User: How can a binder cover exposed hydrophobic side chains while also satisfying the charges and backbone groups around them? That is the problem at this site on an HTH hxlR-type domain-containing protein from Actinomycetes.

Target: MDARPEGVVTGVWHDGAVPGPIVVGRPRECSIADALAVIGDRWSLLIVRELGFGVTRFTDIRSNTGAPREILTARLRKLEAEGVIIRTPYQQRPARFEYSLTDAGRQLGPVLQTLRGWGEAFA

Starting 72-residue minibinder: NRDAIEQARNFGILDDFRSEIRKLSDDELRAKGEELKAELAKAESEGDSEKYRTVLRELIAEVRAERARRAQ

Co-folded model of the target and the binder:
Amino acid sequence: MDARPEGVVTGVWHDGAVPGPIVVGRPRECSIADALAVIGDRWSLLIVRELGFGVTRFTDIRSNTGAPREILTARLRKLEAEGVIIRTPYQQRPARFEYSLTDAGRQLGPVLQTLRGWGEAFA
Amino acid sequence: NRDAIEQARNFGILDDFRSEIRKLSDDELRAKGEELKAELAKAESEGDSEKYRTVLRELIAEVRAERARRAQ
Repeated sequence: MDARPEGVVTGVWHDGAVPGPIVVGRPRECSIADALAVIGDRWSLLIVRELGFGVTRFTDIRSNTGAPREILTARLRKLEAEGVIIRTPYQQRPARFEYSLTDAGRQLGPVLQTLRGWGEAFA
Repeated sequence: NRDAIEQARNFGILDDFRSEIRKLSDDELRAKGEELKAELAKAESEGDSEKYRTVLRELIAEVRAERARRAQ
């Protein structure tokens, strides 16, 4: 059934050659936008880079990124909730935790590599 | 640990470091090597992660390789 989708206001478009049907009044949906909703702030990729270096502790991550404490706390919670990082205990008394990358977090390595190159060339 | 070094490479850490040390004078390069050895000793005494210590050792090896390159 070829239902007339709501939000399609003109004819059919195709990828790349002509603008496709655009949902009027709404931004283009894309997987890059989905990724940026998770990692598109000032701090998230810098945190991930520190974990890529093998840094695991809050105070070291904060020192190396320069993130304010409250921002770092919120970003670590978000990255954990999104499955990018995990927090595990490494000491019980007092309880102390370390952070590490999940498989999803490790998959951001090539993104950071490309961003490094761009930053060196153009920033 | 080979996994730690591969992770650091994939995150651009090794490339950043190589670019940094190639800009250094011979004296600064030697000082960088001493700085890294001190950081490794501190990390060992504080029980920092084995991945971090492994990456520090690799960075020290990079300084040695750059010094050797300059000597040829």

Reply: Burying hydrophobic surface generally pays, provided the polar groups that lose water find new partners. All structures and outcomes here come from computation rather than experiment. Each variant makes swaps in the best binder so far, the incumbent, and is compared with it.

User: Take R9K, D16L and S49M. On the target, Q113 is grazed by R9, R49 and R116 form salt bridges with D16, and the G54 backbone hydrogen-bonds to S49.

Reply: Together they are predicted to weaken binding, and no reliable pose emerges. Leucine cannot pair with arginines, a plausible cost, though its effect is not isolated.

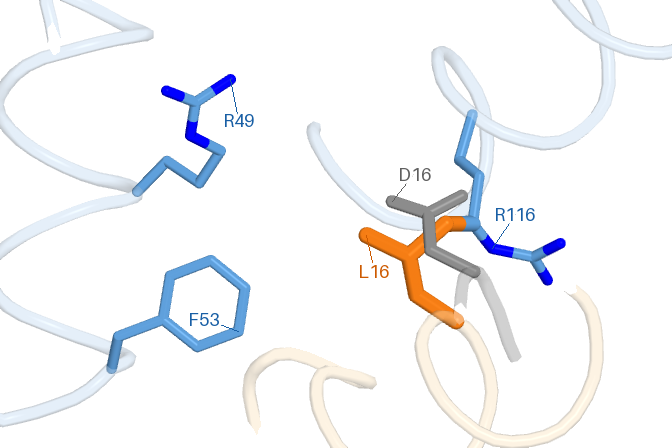
D16L with target R49, F53 and R116, showing the old side chain in gray, the new in orange and target residues in blue. Each close-up shows one of several predicted models, with close polar atoms joined by dashes; a bond that most other predictions lack is treated as absent in the text.

User: What about Q7M with F11V? Q7 hydrogen-bonds to the backbone of target L51 and G52, while F11 nestles among target V48, G52, L101, R106, G109 and L112.

Reply: The modelled interface deteriorates, leaving the binder's placement uncertain. Methionine cannot replace glutamine's hydrogen bonds, and valine may fit the pocket poorly.

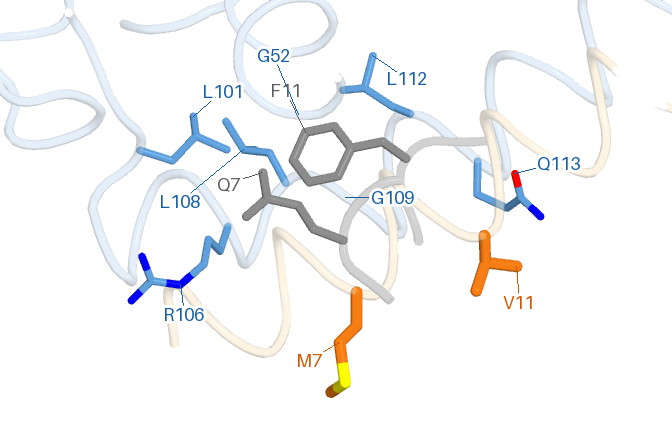
F11V and Q7M, overlaid on the incumbent's pose, with target G52, L101, R106 and L112.

User: And D3E with K51Q? D3 has no lasting target contact, and K51 brushes target F53 and G54.

Reply: The pair is predicted to be tolerated without gain, so the incumbent stays. Q51 hydrogen-bonds to the target's G52 backbone and rests against G54. Binder S19 gains a hydrogen bond to target E120 while Q7 loses its bond to target L51, so the changes may cancel.

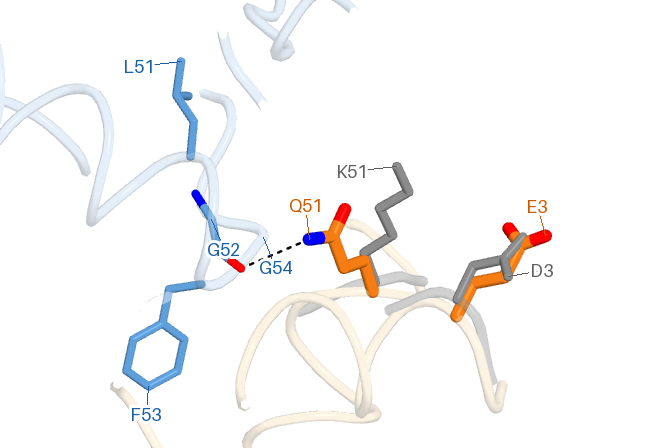
K51Q and D3E with target L51, G52, F53 and G54.

User: I13, in the binder's second helix, leans on target F53. What does I13V do?

Reply: The modelled interaction gets weaker, with no dependable pose. Valine is just one carbon smaller, suggesting that reach toward this ring matters.

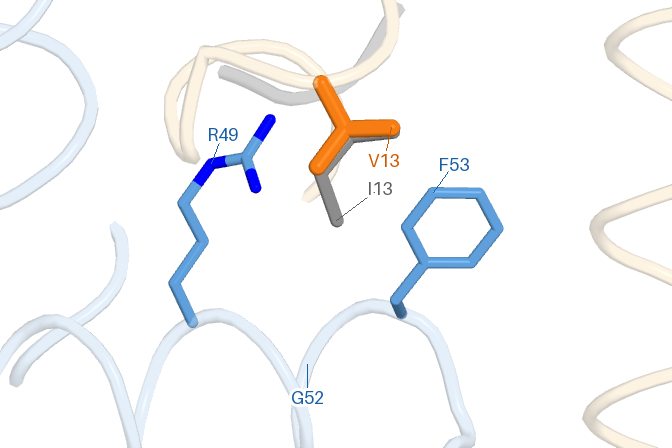
I13V, overlaid on the incumbent's pose, with target R49, G52 and F53.

User: Suppose F11P alone removes the ring lying between target V48, L101 and L112.

Reply: It scores about level with the incumbent, which stays. Its placement is uncertain, so contacts cannot explain this tolerance, but the result cautions against calling the ring essential.

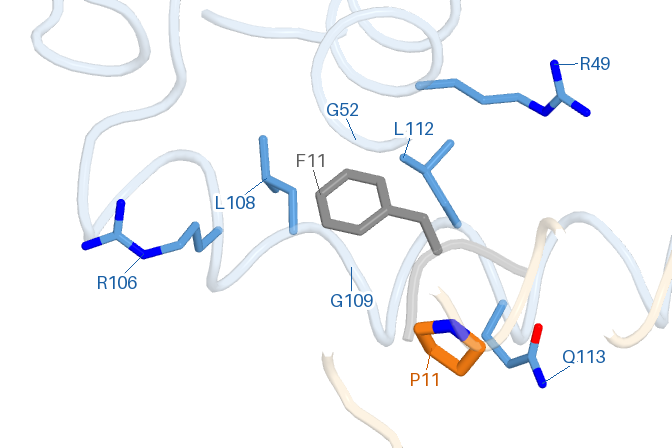
F11P, overlaid on the incumbent's pose, with target G52, R106, G109 and L112.

User: Consider Q7K, L14F and D48K. Q7 bonds to target backbone, L14 has no regular partner, and D48 forms a salt bridge with target R57 near target D60.

Reply: This variant scores below the incumbent and cannot be placed confidently. Lysine at 48 could repel target R57, although either other swap may contribute.

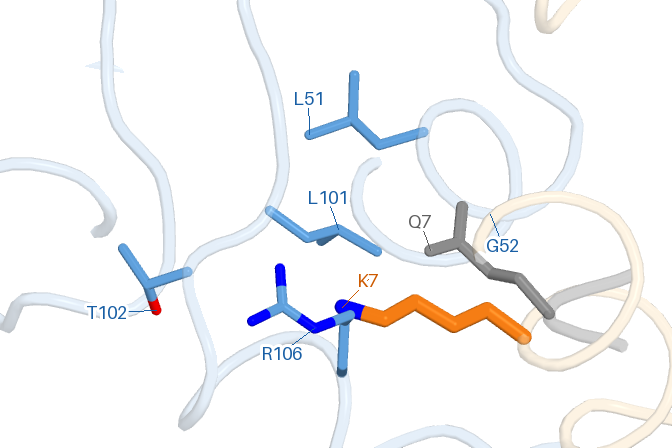
Q7K, overlaid on the incumbent's pose, with target L51, G52 and R106.

User: How do K51Y and V55Y fare? In the binder's fourth helix, K51 skims target F53 and G54, and V55 presses against that same F53.

Reply: They are predicted to be damaging. No clear pose results, but two bulky rings may crowd this patch.

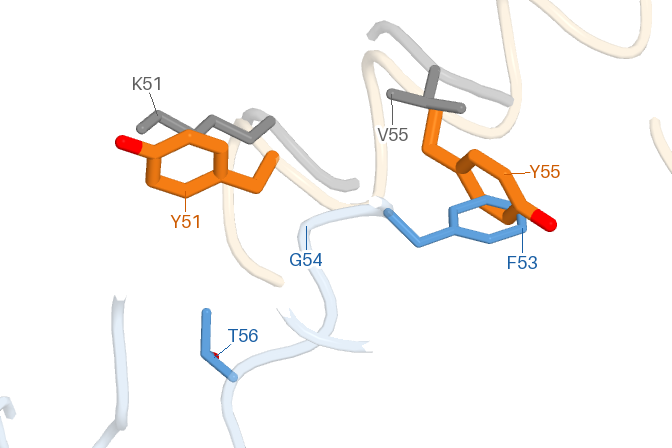
V55Y and K51Y, overlaid on the incumbent's pose, with target F53, G54 and T56.

User: What of N10E, D16H and V55K? N10 lightly meets target G109, P110 and Q113, D16 pairs with target R49 and R116, and binder V55 touches target F53.

Reply: Predicted binding weakens, and the arrangement is unresolved. Losing the salt bridges or putting a charge against the ring could account for it.

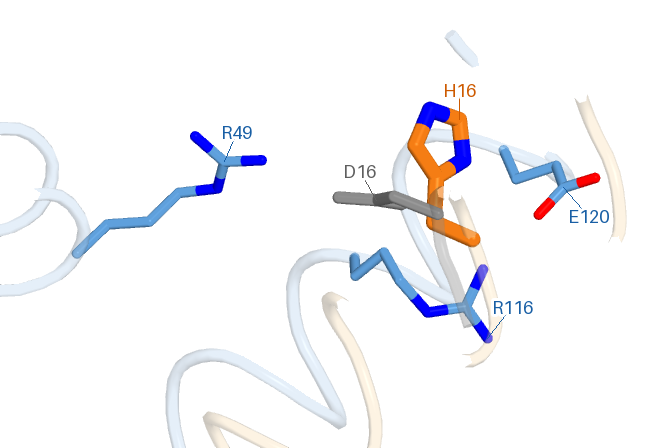
D16H, overlaid on the incumbent's pose, with target R49, R116 and E120.

User: Take I13N, D15E and Y52F. I13 contacts target F53, D15 hydrogen-bonds to target Q113 and lies against R116, and Y52 covers target F53, G54 and V55.

Reply: The modelled interface deteriorates, without a trustworthy pose. Like valine, asparagine at 13 offers less hydrophobic surface, but the accompanying swaps cannot be cleared.

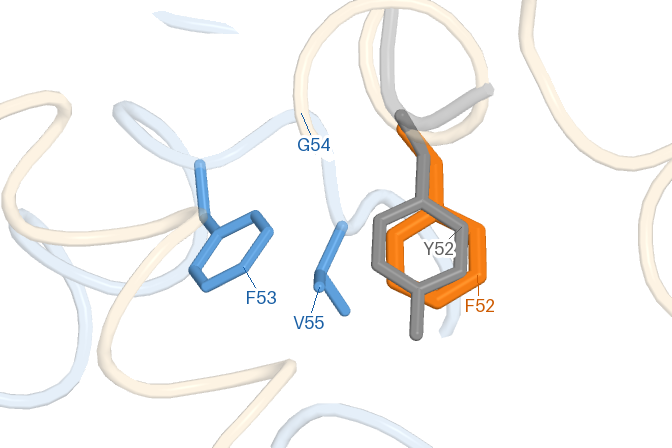
Y52F, overlaid on the incumbent's pose, with target F53, G54 and V55.

User: A65, in the binder's fourth helix, makes no sustained target contact. What happens with A65E?

Reply: It is predicted to strengthen binding and becomes the incumbent. E65 also lacks a target partner. Binder S19 gains a hydrogen bond to target E120, and binder G12 loses its backbone bond to target Q113. These indirect shifts do not clearly explain the gain.

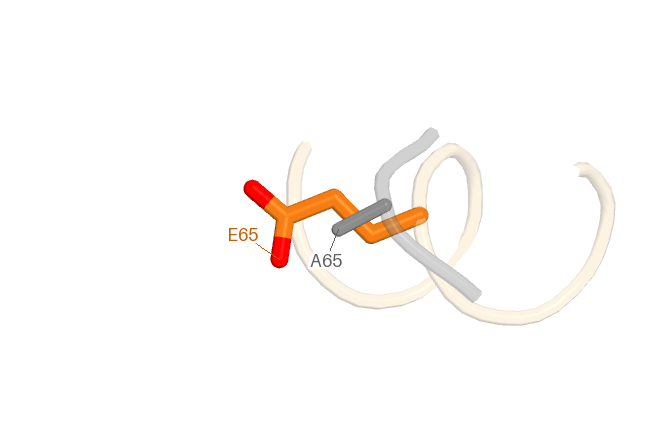
A65E, with no target residue near enough to draw.

User: And Q7F, R9E and D48R? Q7 bonds to the backbone of target L51 and G52, R9 grazes target Q113, and D48 pairs with target R57.

Reply: The variant scores far below the incumbent, with no reliable placement. Phenylalanine forfeits the side-chain hydrogen bonds, and arginine, like lysine earlier, may repel target R57.

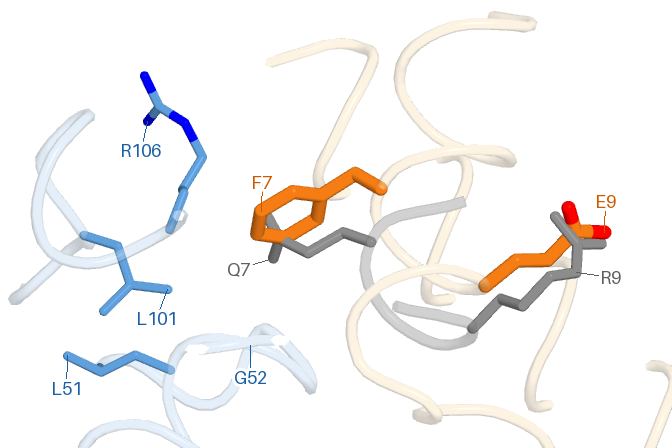
Q7F and R9E with target L51, G52, L101 and R106.

User: What about R9D with K51Q? The old contacts are glancing: R9 with target Q113, K51 with target F53 and G54.

Reply: The modelled interface improves, and both swaps carry forward. The D9 backbone hydrogen-bonds to target Q113, Q51 again bonds to target G52 and meets G54, and Q7 settles against target R106. Since K51Q brings no gain alongside D3E, R9D may matter, but the background differs too, so neither earns sole credit.

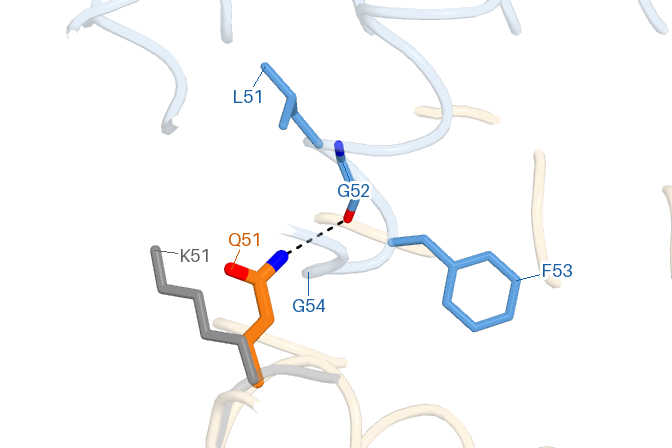
K51Q with target L51, G52, F53 and G54.

User: Binder D48 sits in a loop, salt-bridged to target R57 and close to target D60. How does D48Q fare?

Reply: It is predicted to be advantageous and is kept. Q48 lies against target R57 and hydrogen-bonds to D60. A neutral amide probably relieves repulsion from the acid without introducing repulsion from the arginine.

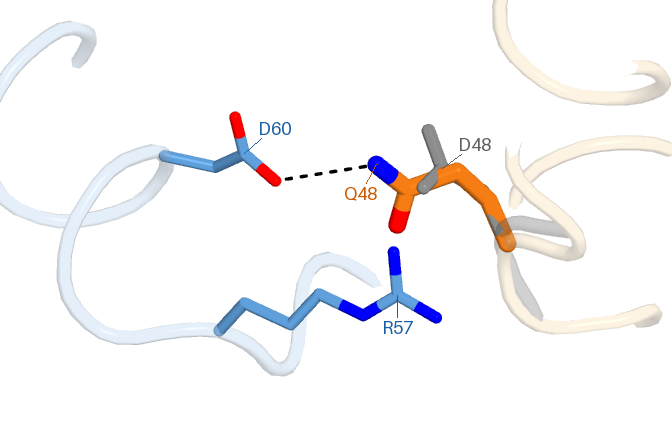
D48Q with target R57 and D60.

User: Consider F11R, Y52M and L59M. F11 occupies the pocket by target L101, Y52 spans target F53 through V55, and L59 touches target F53.

Reply: The modelled interaction gets much weaker, and no pose is convincing. Burying a charge in a largely hydrophobic pocket may be costly, as may reshaping the cover over target F53.

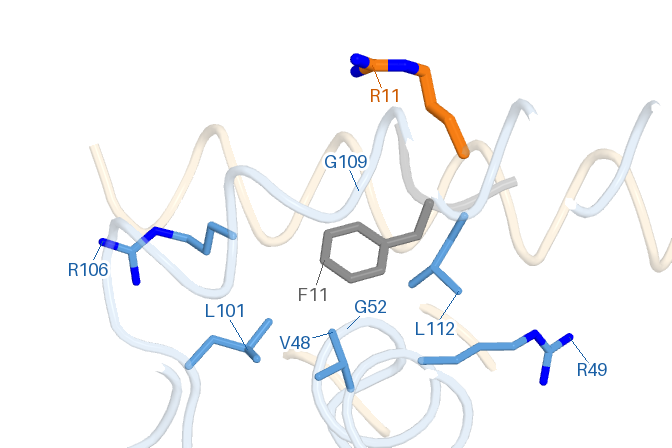
F11R, overlaid on the incumbent's pose, with target V48, L101, R106 and L112.

User: E58, in the binder's fourth helix, has no consistent target contact. What does E58R do?

Reply: It is predicted to be severely damaging. R58 finds no target partner either. Binder G12 regains its bond to target Q113, but Q48 loses its packing against target R57, and binder E46 approaches the like-charged target D60. The harm may therefore be indirect.

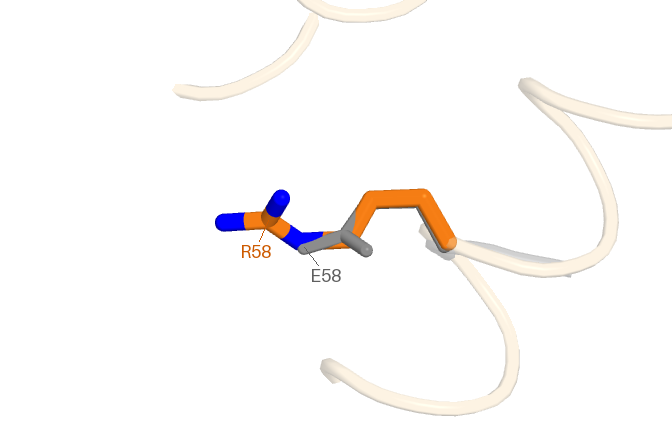
E58R, with no target residue close enough to show.

User: What of E20Q, E39K and A61E, in the binder's second, third and fourth helices? None of the old residues steadily touches the target.

Reply: This variant scores above the incumbent and replaces it. The new residues also lack lasting target contacts, so the interface offers no explanation. Charge balance within the binder is one possibility.

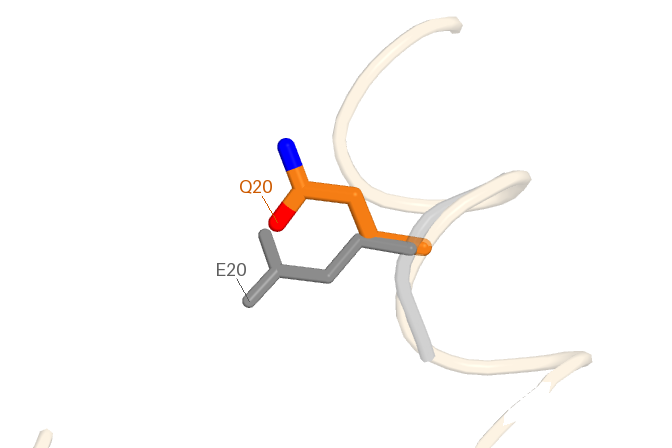
E20Q, with no target residue within drawing range.

User: And E58R on this incumbent, where E58 still has no target partner?

Reply: Here predicted binding is essentially unchanged, and the swap is not adopted. R58 again makes no stable target contact. Its effect seems to depend on background, perhaps because binder E61, about a turn away, now offsets the charge.

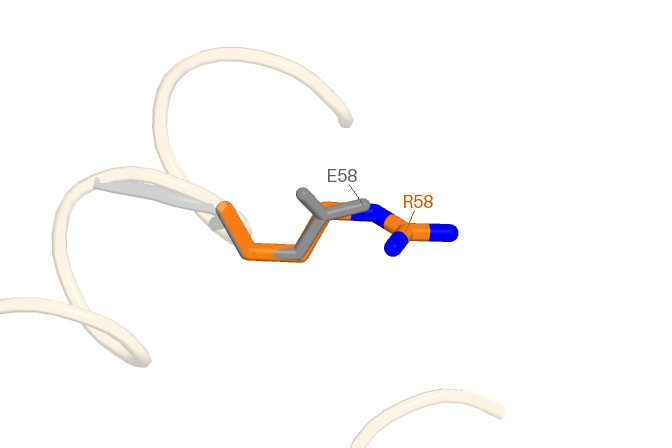
E58R, with no target residue nearby to display.

User: Which design comes out best?

Reply: The one carrying R9D, E20Q, E39K, D48Q, K51Q, A61E and A65E. It scores far above the start and has a confidently predicted interface.

Final sequence: NRDAIEQADNFGILDDFRSQIRKLSDDELRAKGEELKAKLAKAESEGQSEQYRTVLRELIEEVREERARRAQ

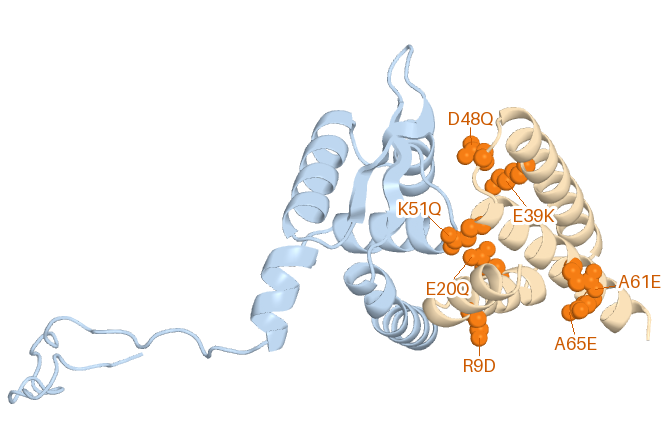
The whole final complex, with the target pale blue, the binder pale orange and side chains that differ from the start as orange spheres.

User: What does this target want from a binder?

Reply: The predictions favor hydrophobic cover for target F53 from binder I13, Y52, V55 and L59, with the clearest evidence for isoleucine over valine at 13. Binder F11 fills the neighboring pocket, although proline scores similarly in the starting background.

Around that core, they favor acids at binder 15 and 16 facing target Q113, R116 and R49, and neutral glutamine at 48 between target R57 and D60. Polar Q7, S49 and Q51 on the binder satisfy the target's backbone at G52 and G54, while S19 reaches target E120 and the D9 backbone meets target Q113.

Combined swaps suggest avoiding positive charge at binder 11 or 48, bulk or charge at 55, and loss of Q7 or D16. Charges away from the interface also shift predicted binding, so each needs judging in the design that will carry it.